The target is an HTH tetR-type domain-containing protein from Enterococcus, and the binder is a minibinder of 70 residues.

Target sequence: MGDLRTVKSKKLILHAFEVLLQEHTFEEISVTKLSEEAGISRNTFYIYYLDKYSLLDEQFSWFNDMCSRTFGTSLSISNWTKFLDELDGAGAILKNLLNREENQWVREKIKQIFADQLLENYTQSFADNELTLIGCAEAMAGIIERWMRAEAPVANKKKTIETLTLFQALIAKDESF

Starting binder sequence: PSPIEQALQIFANEPEFIDMKAKVAAGEASDEAVEAVVQRIVKNQVNYHPGILPPEQLDAFADRVREELR

Folding the sequences together gives this model.
Amino acid sequence: MGDLRTVKSKKLILHAFEVLLQEHTFEEISVTKLSEEAGISRNTFYIYYLDKYSLLDEQFSWFNDMCSRTFGTSLSISNWTKFLDELDGAGAILKNLLNREENQWVREKIKQIFADQLLENYTQSFADNELTLIGCAEAMAGIIERWMRAEAPVANKKKTIETLTLFQALIAKDESF
Amino acid sequence: PSPIEQALQIFANEPEFIDMKAKVAAGEASDEAVEAVVQRIVKNQVNYHPGILPPEQLDAFADRVREELR
């Protein structure tokens, strides 16, 4: 019998974080609470994470990588479909963070990621136009936030993908000019 | 409390802070290990607790964290 609990410990921690965020703010969640909910020791937690903020770093790194893949490829409806599917399948922690009314900073982090990715992938459209960059980042972050929030109506997935694709197409057309 | 004291209070009761403070008191912490904790706390303050600490006070906050660990 291999040490399967050791292989699974990181998944237990991430699931515990997801569960605790349903009832608690991030500030209320301690390493002790995380470890108890995950059924592990605090020492085991520290094998995988330096502190509770390391969980946030991992979430936003994952989100940034998704954005980078989406903006770094050619325009297609399938790219935004994959993006939204990945959010639905693996975005539960980020969704729970967004659903806390005290978590305004989460919205700002998502906006910052979109702004950075827009500037990196569409440099000519944005390099000398900070207002346009901020506006585009806000619009795209707002569409994704609406998709992820618990109180948002069941989003029309097709319309959401079409809207995101339209914004990206307008930005890409501007780069051609 | 001052913005620096408010920011310090967020981290001072965290197990990682308490453990490092104990290691420093025992003479068991390298300067590199202490500085890594300080820089991680500053990063976490900036990234995840906006609106508490004015940006011009970040260096003073880092110094205050160093003092509290020692």
């Amino acid at each position: 019998m291999g040490d399967l609990r050791t292989v699974k410990s990181k998944k237990l921690i991430l699931h515990a974080f997801e569960v605790l965020l349903q009832e608690h703010t991030f500030e209320e969640i301690s390493v002790t609470k995380l470890s108890e909910e995950a059924g592990i020791s605090r020492n085991t937690f520290y094998i995988y994470y330096l502190d509770k903020y390391s969980l946030l770093d991992e979430q936003f790194s994952w989100f940034n990588d998704m954005c980078s893949r989406t903006f770094g490829t050619s325009l297609s409806i399938s790219n935004w479909t994959k993006f939204l599917d990945e959010l639905d399948g693996a975005g539960a922690i980020l969704k729970n963070l967004l659903n806390r009314e005290e978590n305004q900073w989460v919205r700002e982090k998502i906006k910052q990621i979109f702004a950075d990715q827009l500037l990196e992938n569409y440099t000519q459209s944005f390099a000398d136009n900070e207002l346009t960059l901020i506006g585009c980042a806000e619009a795209m972050a707002g569409i994704i936030e609406r998709w992820m929030r618990a109180e948002a109506p069941v989003a029309n997935k097709k319309k959401t993908i079409e809207t995101l694709t339209l914004f990206q197409a307008l930005i890409a057309k501007d780069e051609s000019f | 409390p001052s913005p620096i004291e408010q920011a310090l209070q967020i981290f001072a009761n965290e197990p990682e802070f308490i453990d490092m403070k104990a290691k420093v008191a025992a003479g068991e912490a390298s300067d590199e290990a202490v500085e890594a904790v300080v820089q991680r706390i500053v990063k976490n303050q900036v990234n995840y607790h906006p609106g508490i600490l004015p940006p011009e006070q970040l260096d003073a906050f880092a110094d205050r964290v160093r003092e509290e660990l020692r």

Every structure and every change in binding described here was computed, and none was confirmed by measurement.

## Mutant 1: R40Y and N44W

The R40Y and N44W variant's affinity probably sank far below the baseline, which was still the starting design. Both residues sat on the binder's helix 3. R40 lay against the target's L50 and formed a salt bridge with its D51, while N44 hydrogen-bonded to D51 and rested on Y53. The model could not place the double mutant reliably, so its new contacts are unknown. Both edits put a large aromatic ring where a polar side chain had met D51, which may be why the pair failed, though neither can be blamed alone. The baseline did not change.

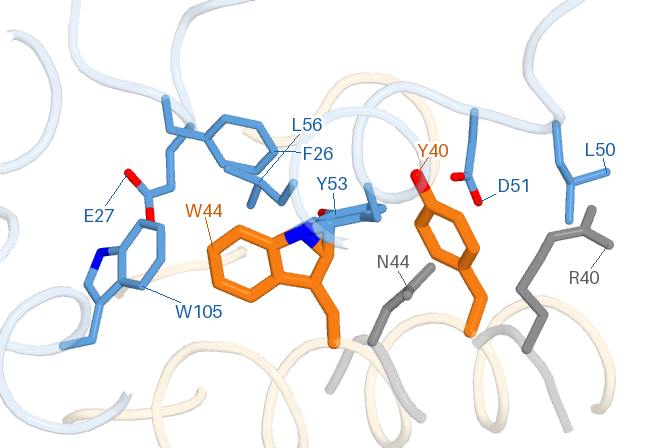
R40Y and N44W near the target's L50, D51 and Y53, with the old side chains in gray, the new ones in orange and the target's residues in blue. Dashes in these pictures mark polar contacts in a single prediction; only those that persist from model to model count as bonds in the text.

## Mutant 2: K43F and P50F

Consider K43F with P50F. Relative to the baseline, the binder's affinity for the target was predicted to be much lower. K43, on helix 3, had formed a salt bridge with the target's D57. P50, in the loop that follows, had rested against W105. No trustworthy arrangement of the mutant emerged. Phenylalanine has neither the charge nor the hydrogen-bonding ability to answer an aspartate, so the loss at D57 probably contributed; the share due to P50F is unknown. Neither edit was kept.

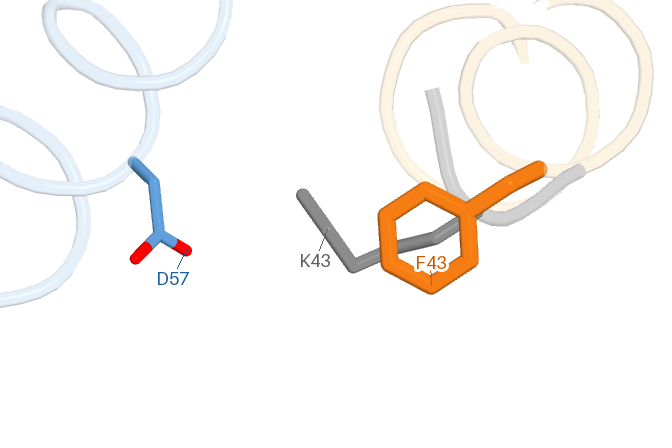
K43F beside the target's D57.

## Mutant 3: F11M

Introducing F11M into the binder was predicted to decrease its affinity for the target by a large margin. F11 belonged to helix 1 and had a single steady contact, against the ring of the target's Y53. With methionine there, the complex could not be modelled with confidence. Methionine is also nonpolar and of broadly similar size, so the lost aromatic ring is the clearest difference, and perhaps the reason. A single contact is thin evidence for so large a drop. The baseline kept F11.

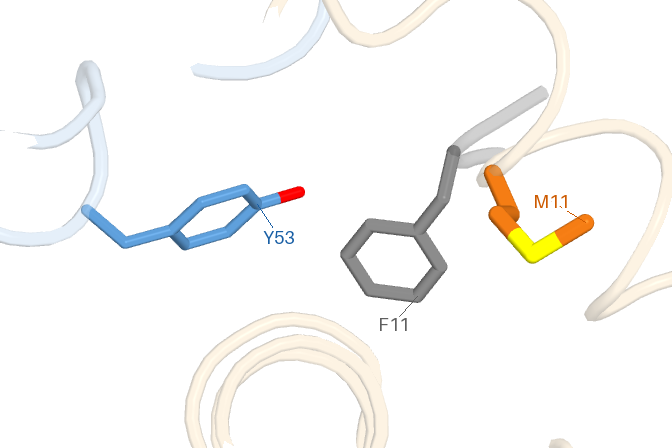
F11M near the target's Y53, with the variant laid onto the earlier design's pose.

## Mutant 4: D19A and N44W

The D19A and N44W pair was predicted to compromise affinity for the target severely. D19, on helix 2, had no steady contact with the target. N44 had its hydrogen bond to D51 and its packing against Y53. The mutant's position on the target was left unresolved. The contacts point towards N44W, since a bulky indole replaced a small amide beside an acidic residue, but D19A could have had an effect that contacts do not reveal. Both edits were dropped.

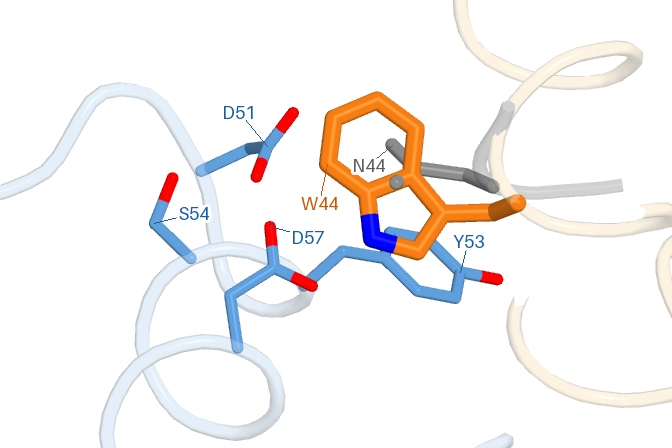
N44W near the target's D51, Y53, S54 and D57.

## Mutant 5: E16V and R40E

Predicted binding change for E16V with R40E: a large decrease. E16, on helix 2, had hydrogen-bonded to the target's Y46 and touched both Y46 and D51. R40 had supplied the positive charge opposite D51, along with contact to L50. The prediction gave no dependable view of either replacement. R40E put a negative side chain where a positive one had faced an aspartate, so repulsion is a likely contributor. E16V also removed a polar group, and the two effects cannot be separated. The starting design remained the baseline.

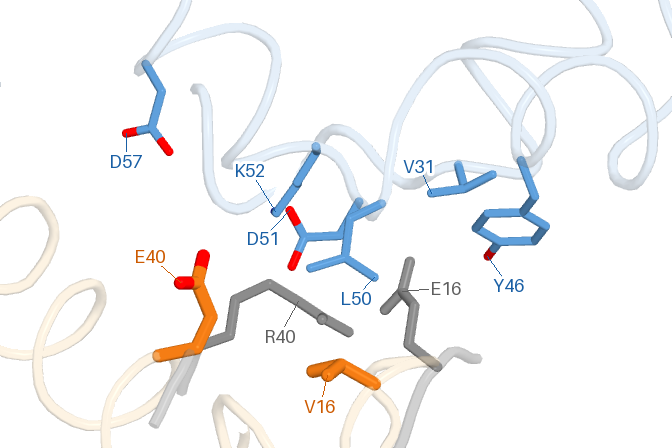
E16V and R40E near the target's Y46, L50 and D51.

## Mutant 6: N44F

The N44F variant's affinity probably sank far below the baseline. This edit stood alone, so the predicted loss belonged to position 44. The asparagine had combined a hydrogen bond to the target's D51 with packing against Y53. How phenylalanine sat could not be determined. Its side chain can stack on a tyrosine but cannot form a hydrogen bond, which suggests that the polar contact with D51 mattered. Asparagine stayed at position 44.

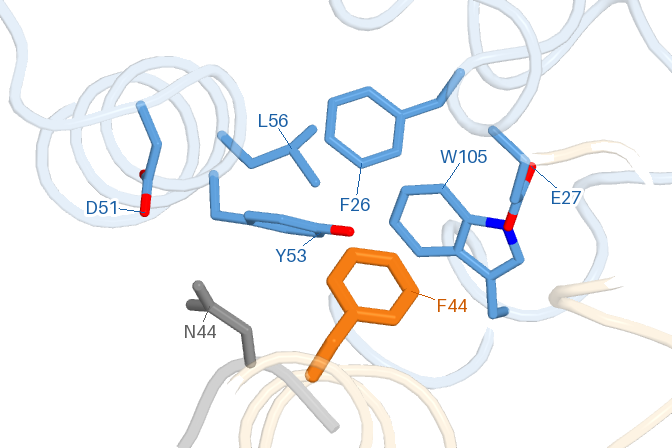
N44F near the target's D51, Y53 and neighboring residues.

## Mutant 7: P15F

Consider P15F. Relative to the baseline, the binder's affinity for the target was predicted to be lower, though the drop was smaller than those before it. P15 sat in helix 2 and touched the target's R42. The model was not sure enough of the mutant's pose to show what phenylalanine did there. Phenylalanine is much bulkier than proline, so crowding is a possible cause, but the contacts do not establish it. The baseline was unaltered.

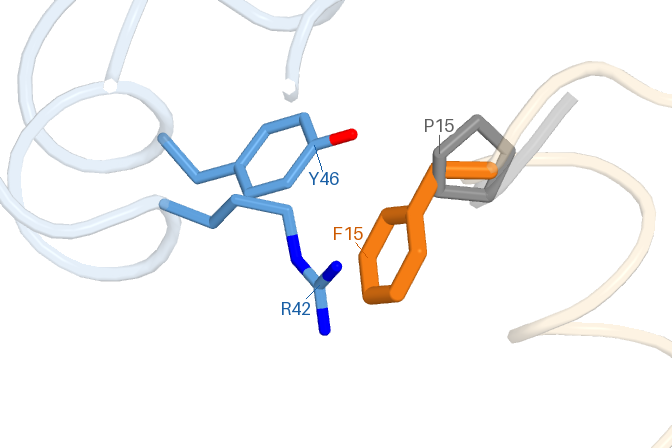
P15F near the target's R42 and Y46.

## Mutant 8: E16Q and P50A

Introducing E16Q and P50A into the binder was predicted to decrease its affinity for the target greatly. E16 had been hydrogen-bonded to Y46 and in contact with D51; P50 had rested on W105. Neither new side chain could be located with confidence. Glutamine keeps nearly the same size and can still hydrogen-bond, so the old contacts at position 16 do not readily explain the loss. Alanine offers W105 less surface than proline, which may have contributed. The effects of the two edits remain entangled, and neither was carried forward.

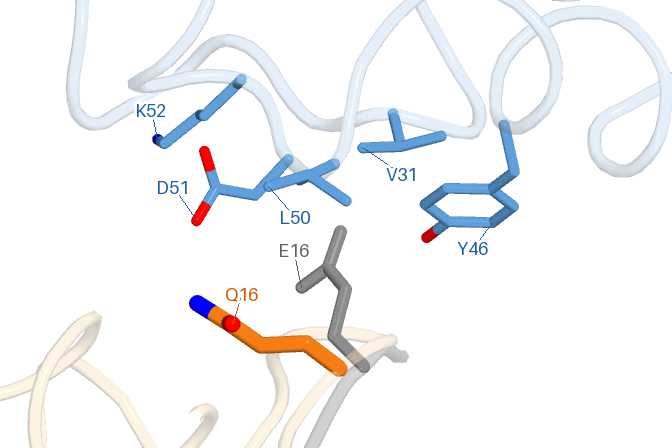
E16Q near the target's Y46, L50 and D51, with the variant laid onto the earlier design's pose.

## Mutant 9: R40Y

The R40Y mutation was predicted to compromise affinity for the target, and by a large margin. Here the edit was tested without N44W. The arginine on helix 3 had paired with the target's D51 and lain along L50. Tyrosine's own contacts stayed undefined. It could still offer a hydroxyl and a ring, but not a positive charge, so losing the charge opposite D51 is the simplest explanation. R40 was retained.

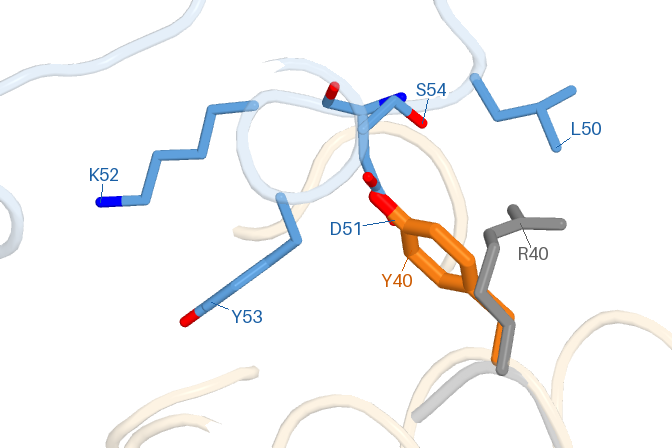
R40Y near the target's L50, D51 and Y53, with the variant laid onto the earlier design's pose.

## Mutant 10: E16D and N44R

Predicted binding change for E16D with N44R: a decrease, short of the largest seen. This time the new contacts could be read. D16 lost the hydrogen bond to Y46, touched L50 and brought its negative charge close to the target's D51. R44 formed salt bridges with D51 and D57, hydrogen-bonded to S54 and kept its packing on Y53. Elsewhere, however, R40 lost its salt bridge with D51, K43 lost its own with D57, and P15 left R42, while E14 gained contact with Y53. The new arginine may simply have taken over aspartates that were already paired, leaving little net gain. The baseline stood.

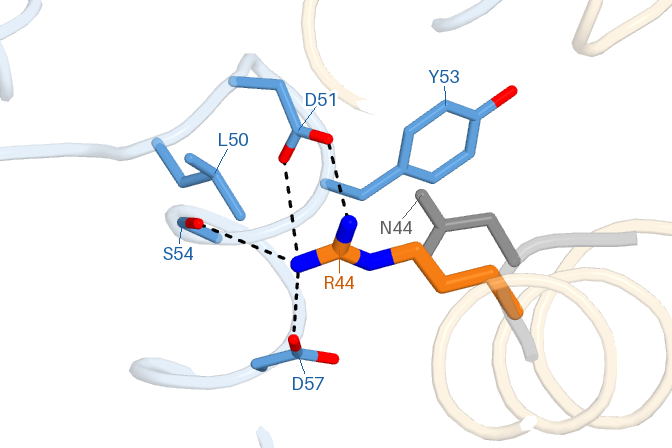
N44R near the target's D51, Y53, S54 and D57.

## Mutant 11: E16K and N44Q

The E16K and N44Q variant's affinity probably fell far below the baseline. E16 had served Y46 and D51 from helix 2, and N44 had served D51 and Y53 from helix 3. No clear picture of the altered interface was obtained. Lysine reversed the charge at position 16, while glutamine kept the amide of asparagine on a longer side chain. The contacts do not show which change did the harm, and a positive charge near D51 would not be expected to hurt by itself. Both original residues stayed.

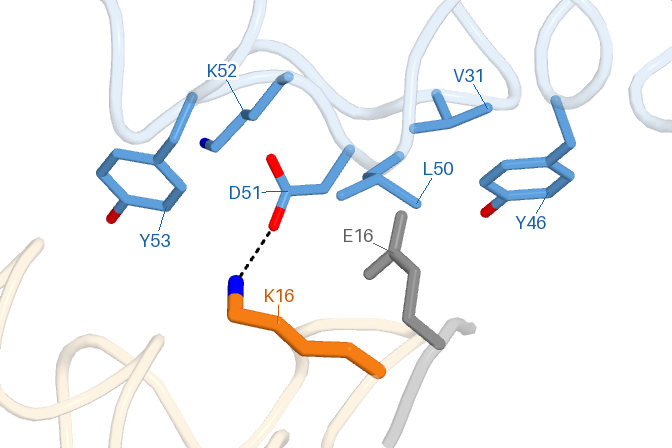
E16K near the target's Y46, L50, D51 and K52.

## Mutant 12: N44W

Consider N44W. Relative to the baseline, the binder's affinity for the target was predicted to be much lower. Made on its own, the edit showed that tryptophan was enough to cause a large predicted loss. N44 had bonded to the target's D51 and packed against Y53; the indole's placement could not be trusted. As with phenylalanine, a large and mostly nonpolar ring seems a poor substitute for a compact amide beside an aspartate. Asparagine was kept.

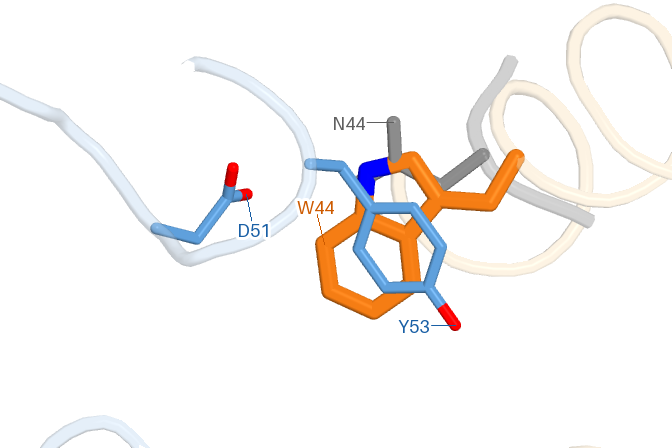
N44W near the target's D51 and Y53.

## Mutant 13: A12K and K43Y

Introducing A12K and K43Y into the binder was predicted to increase its affinity for the target. Position 12, on helix 1, had no steady target contact before or after the edit. At position 43, the salt bridge with D57 gave way to a hydrogen bond and packing from tyrosine. R40 gained a salt bridge with D57 and a hydrogen bond to S54, while P15 lost its contact with R42. Tyrosine may have worked because it still offered D57 a polar partner while R40 supplied the charge. A12K's share is unknown. Both edits were carried forward, and this mutant became the baseline.

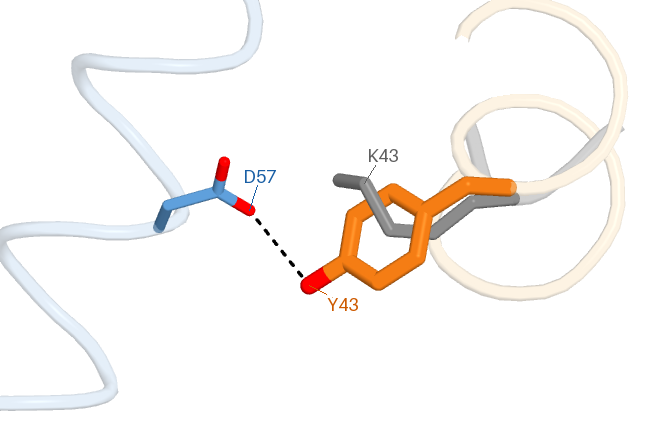
K43Y beside the target's D57.

## Mutant 14: Y48K and H49N

The Y48K and H49N pair was predicted to compromise affinity for the target severely. Y48, near the end of helix 3, had packed among Y53, L56, F60 and W105 and hydrogen-bonded to D57, including its backbone. H49, in the adjoining loop, had packed on Y53 and hydrogen-bonded to it. The double mutant had no reliably predicted position. Lysine lacks the aromatic ring that had filled this largely aromatic pocket, a probable source of loss, though H49N may have added to it. The baseline from mutant 13 remained.

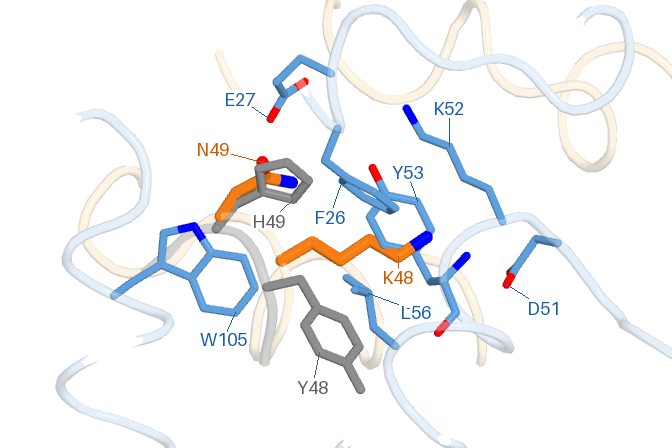
Y48K and H49N near the target's Y53, L56 and W105, with the variant laid onto the earlier design's pose.

## Mutant 15: I4V and F11H

Predicted binding change for I4V with F11H: an increase. I4, on helix 1, had no steady target contact, and neither did V4. At position 11, the firm packing of phenylalanine on Y53 shrank to a marginal touch from histidine. Meanwhile E14 gained a salt bridge with the target's K52, and H49 gained contact with E27. Those additions may account for the improvement, since the direct contact at position 11 weakened. Neither edit can claim the credit alone. Both joined A12K and K43Y in the new baseline.

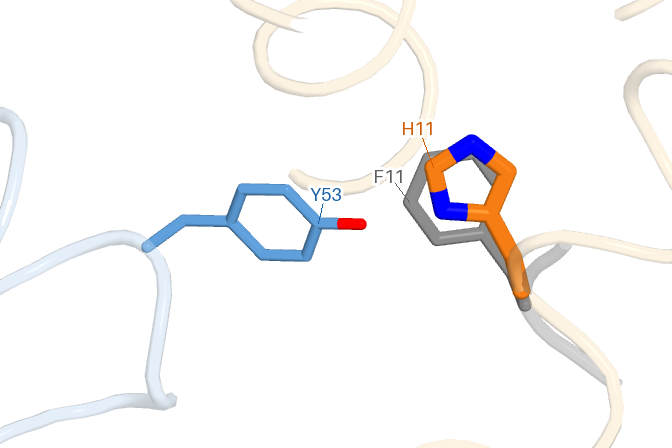
F11H near the target's Y53.

## Mutant 16: Y48F

The Y48F variant's affinity probably sank far below the baseline. The edit removed one hydroxyl group and left the aromatic ring. Y48 had packed against Y53, L56, F60 and W105 while hydrogen-bonding to D57 and its backbone. The phenylalanine version could not be modelled convincingly. Since phenylalanine can offer the same kind of ring but no hydrogen bond, the hydroxyl's link to D57 was probably important. Tyrosine stayed at position 48.

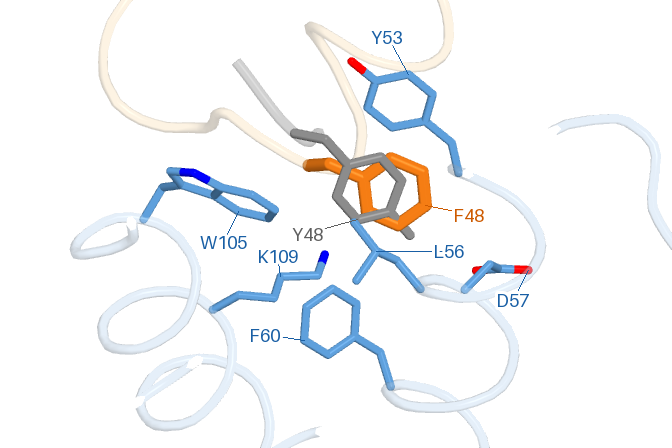
Y48F near the target's Y53, D57, F60 and W105.

## Mutant 17: R40N and N44W

Consider R40N with N44W. Relative to the baseline, the binder's affinity for the target was predicted to be much lower. By this stage R40 had salt bridges with both D51 and D57, a hydrogen bond to S54 and packing on L50. N44 still held D51 and Y53. The mutant's contacts could not be established. Asparagine is polar but shorter and uncharged, so it could not replace arginine's ionic pairing; N44W had already been predicted to be damaging alone. The baseline was left as it was.

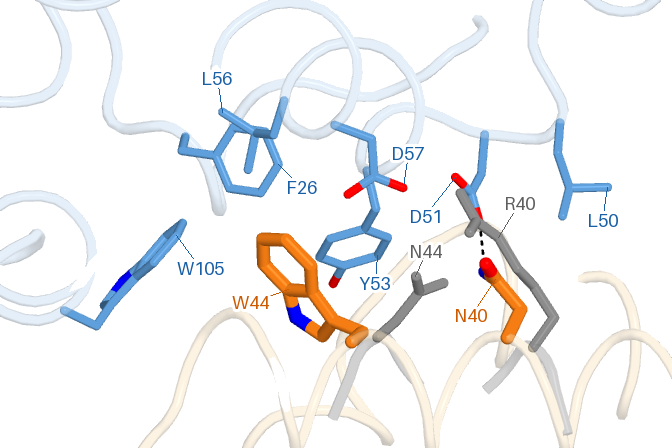
R40N and N44W near the target's L50, D51, Y53 and D57.

## Mutant 18: E14L

Introducing E14L into the binder was predicted to increase its affinity for the target. E14, in the loop before helix 2, had formed a salt bridge with the target's K52. Leucine gave that up and made only marginal contact with K52 and Y53. The contacts therefore do not explain the gain. Evidently this salt bridge was not essential in the model, even though it had appeared alongside an earlier improvement. E14L was kept.

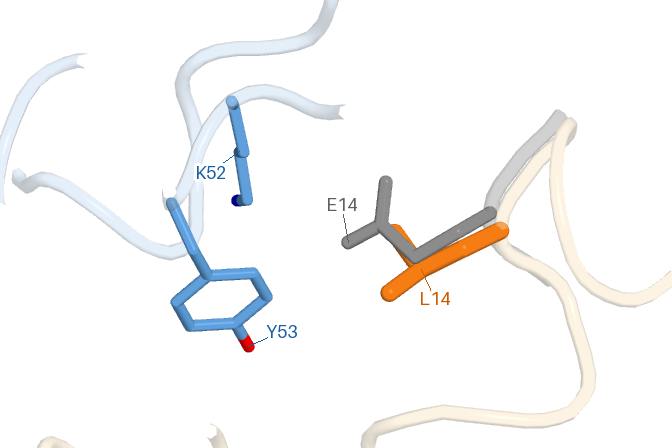
E14L near the target's K52 and Y53.

## The best design and what the target wants

The last mutant was the best overall, with a predicted affinity far above that of the starting design. It carried I4V, F11H, A12K, E14L and K43Y.

Final binder sequence: PSPVEQALQIHKNLPEFIDMKAKVAAGEASDEAVEAVVQRIVYNQVNYHPGILPPEQLDAFADRVREELR

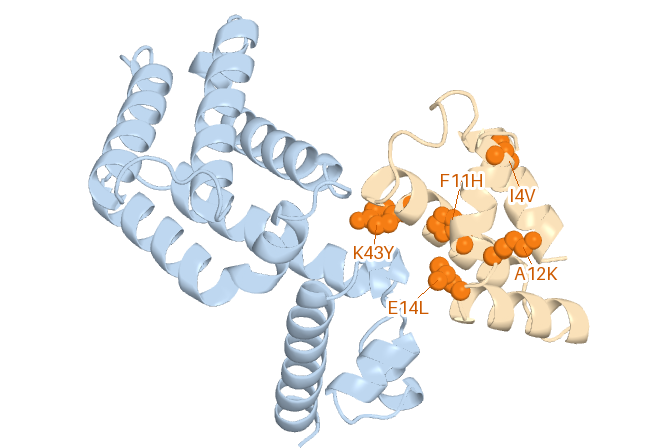
The whole final complex, with the target in pale blue, the binder in pale orange and the side chains that differ from the start as orange spheres.

The predictions favor a binder whose helix 3 answers the target's acidic D51 and D57 while reaching its aromatic surface. Position 40 wants a long, positively charged side chain: arginine paired with both aspartates, and tyrosine alone was predicted to be much worse. Position 44 wants a compact polar residue. Asparagine held D51 and Y53, whereas phenylalanine and tryptophan each failed alone; arginine and glutamine were tried only alongside changes at E16, so they are judged less firmly.

Position 48 wants tyrosine in full, its ring among Y53, L56, F60 and W105 and its hydroxyl available to D57. Position 43 appears to suit tyrosine, which can hydrogen-bond to D57, though that gain came together with A12K. In the final model N47 also hydrogen-bonded to K109.

On helix 2, glutamate at position 16 is the safe choice, with its hydrogen bond to Y46, but every replacement was tested in company. The same caution applies to H49, which met E27 and Y53, and to P50, which rested on W105.

Helix 1 and the loop after it look more tolerant, but not freely so: at position 11 methionine was predicted to be harmful, while histidine came with a gain. Leucine at position 14 was favored without a clear reason from its contacts. Above all, the predictions advise against nonpolar side chains facing D51 or D57, and against giving up the positive charge at position 40.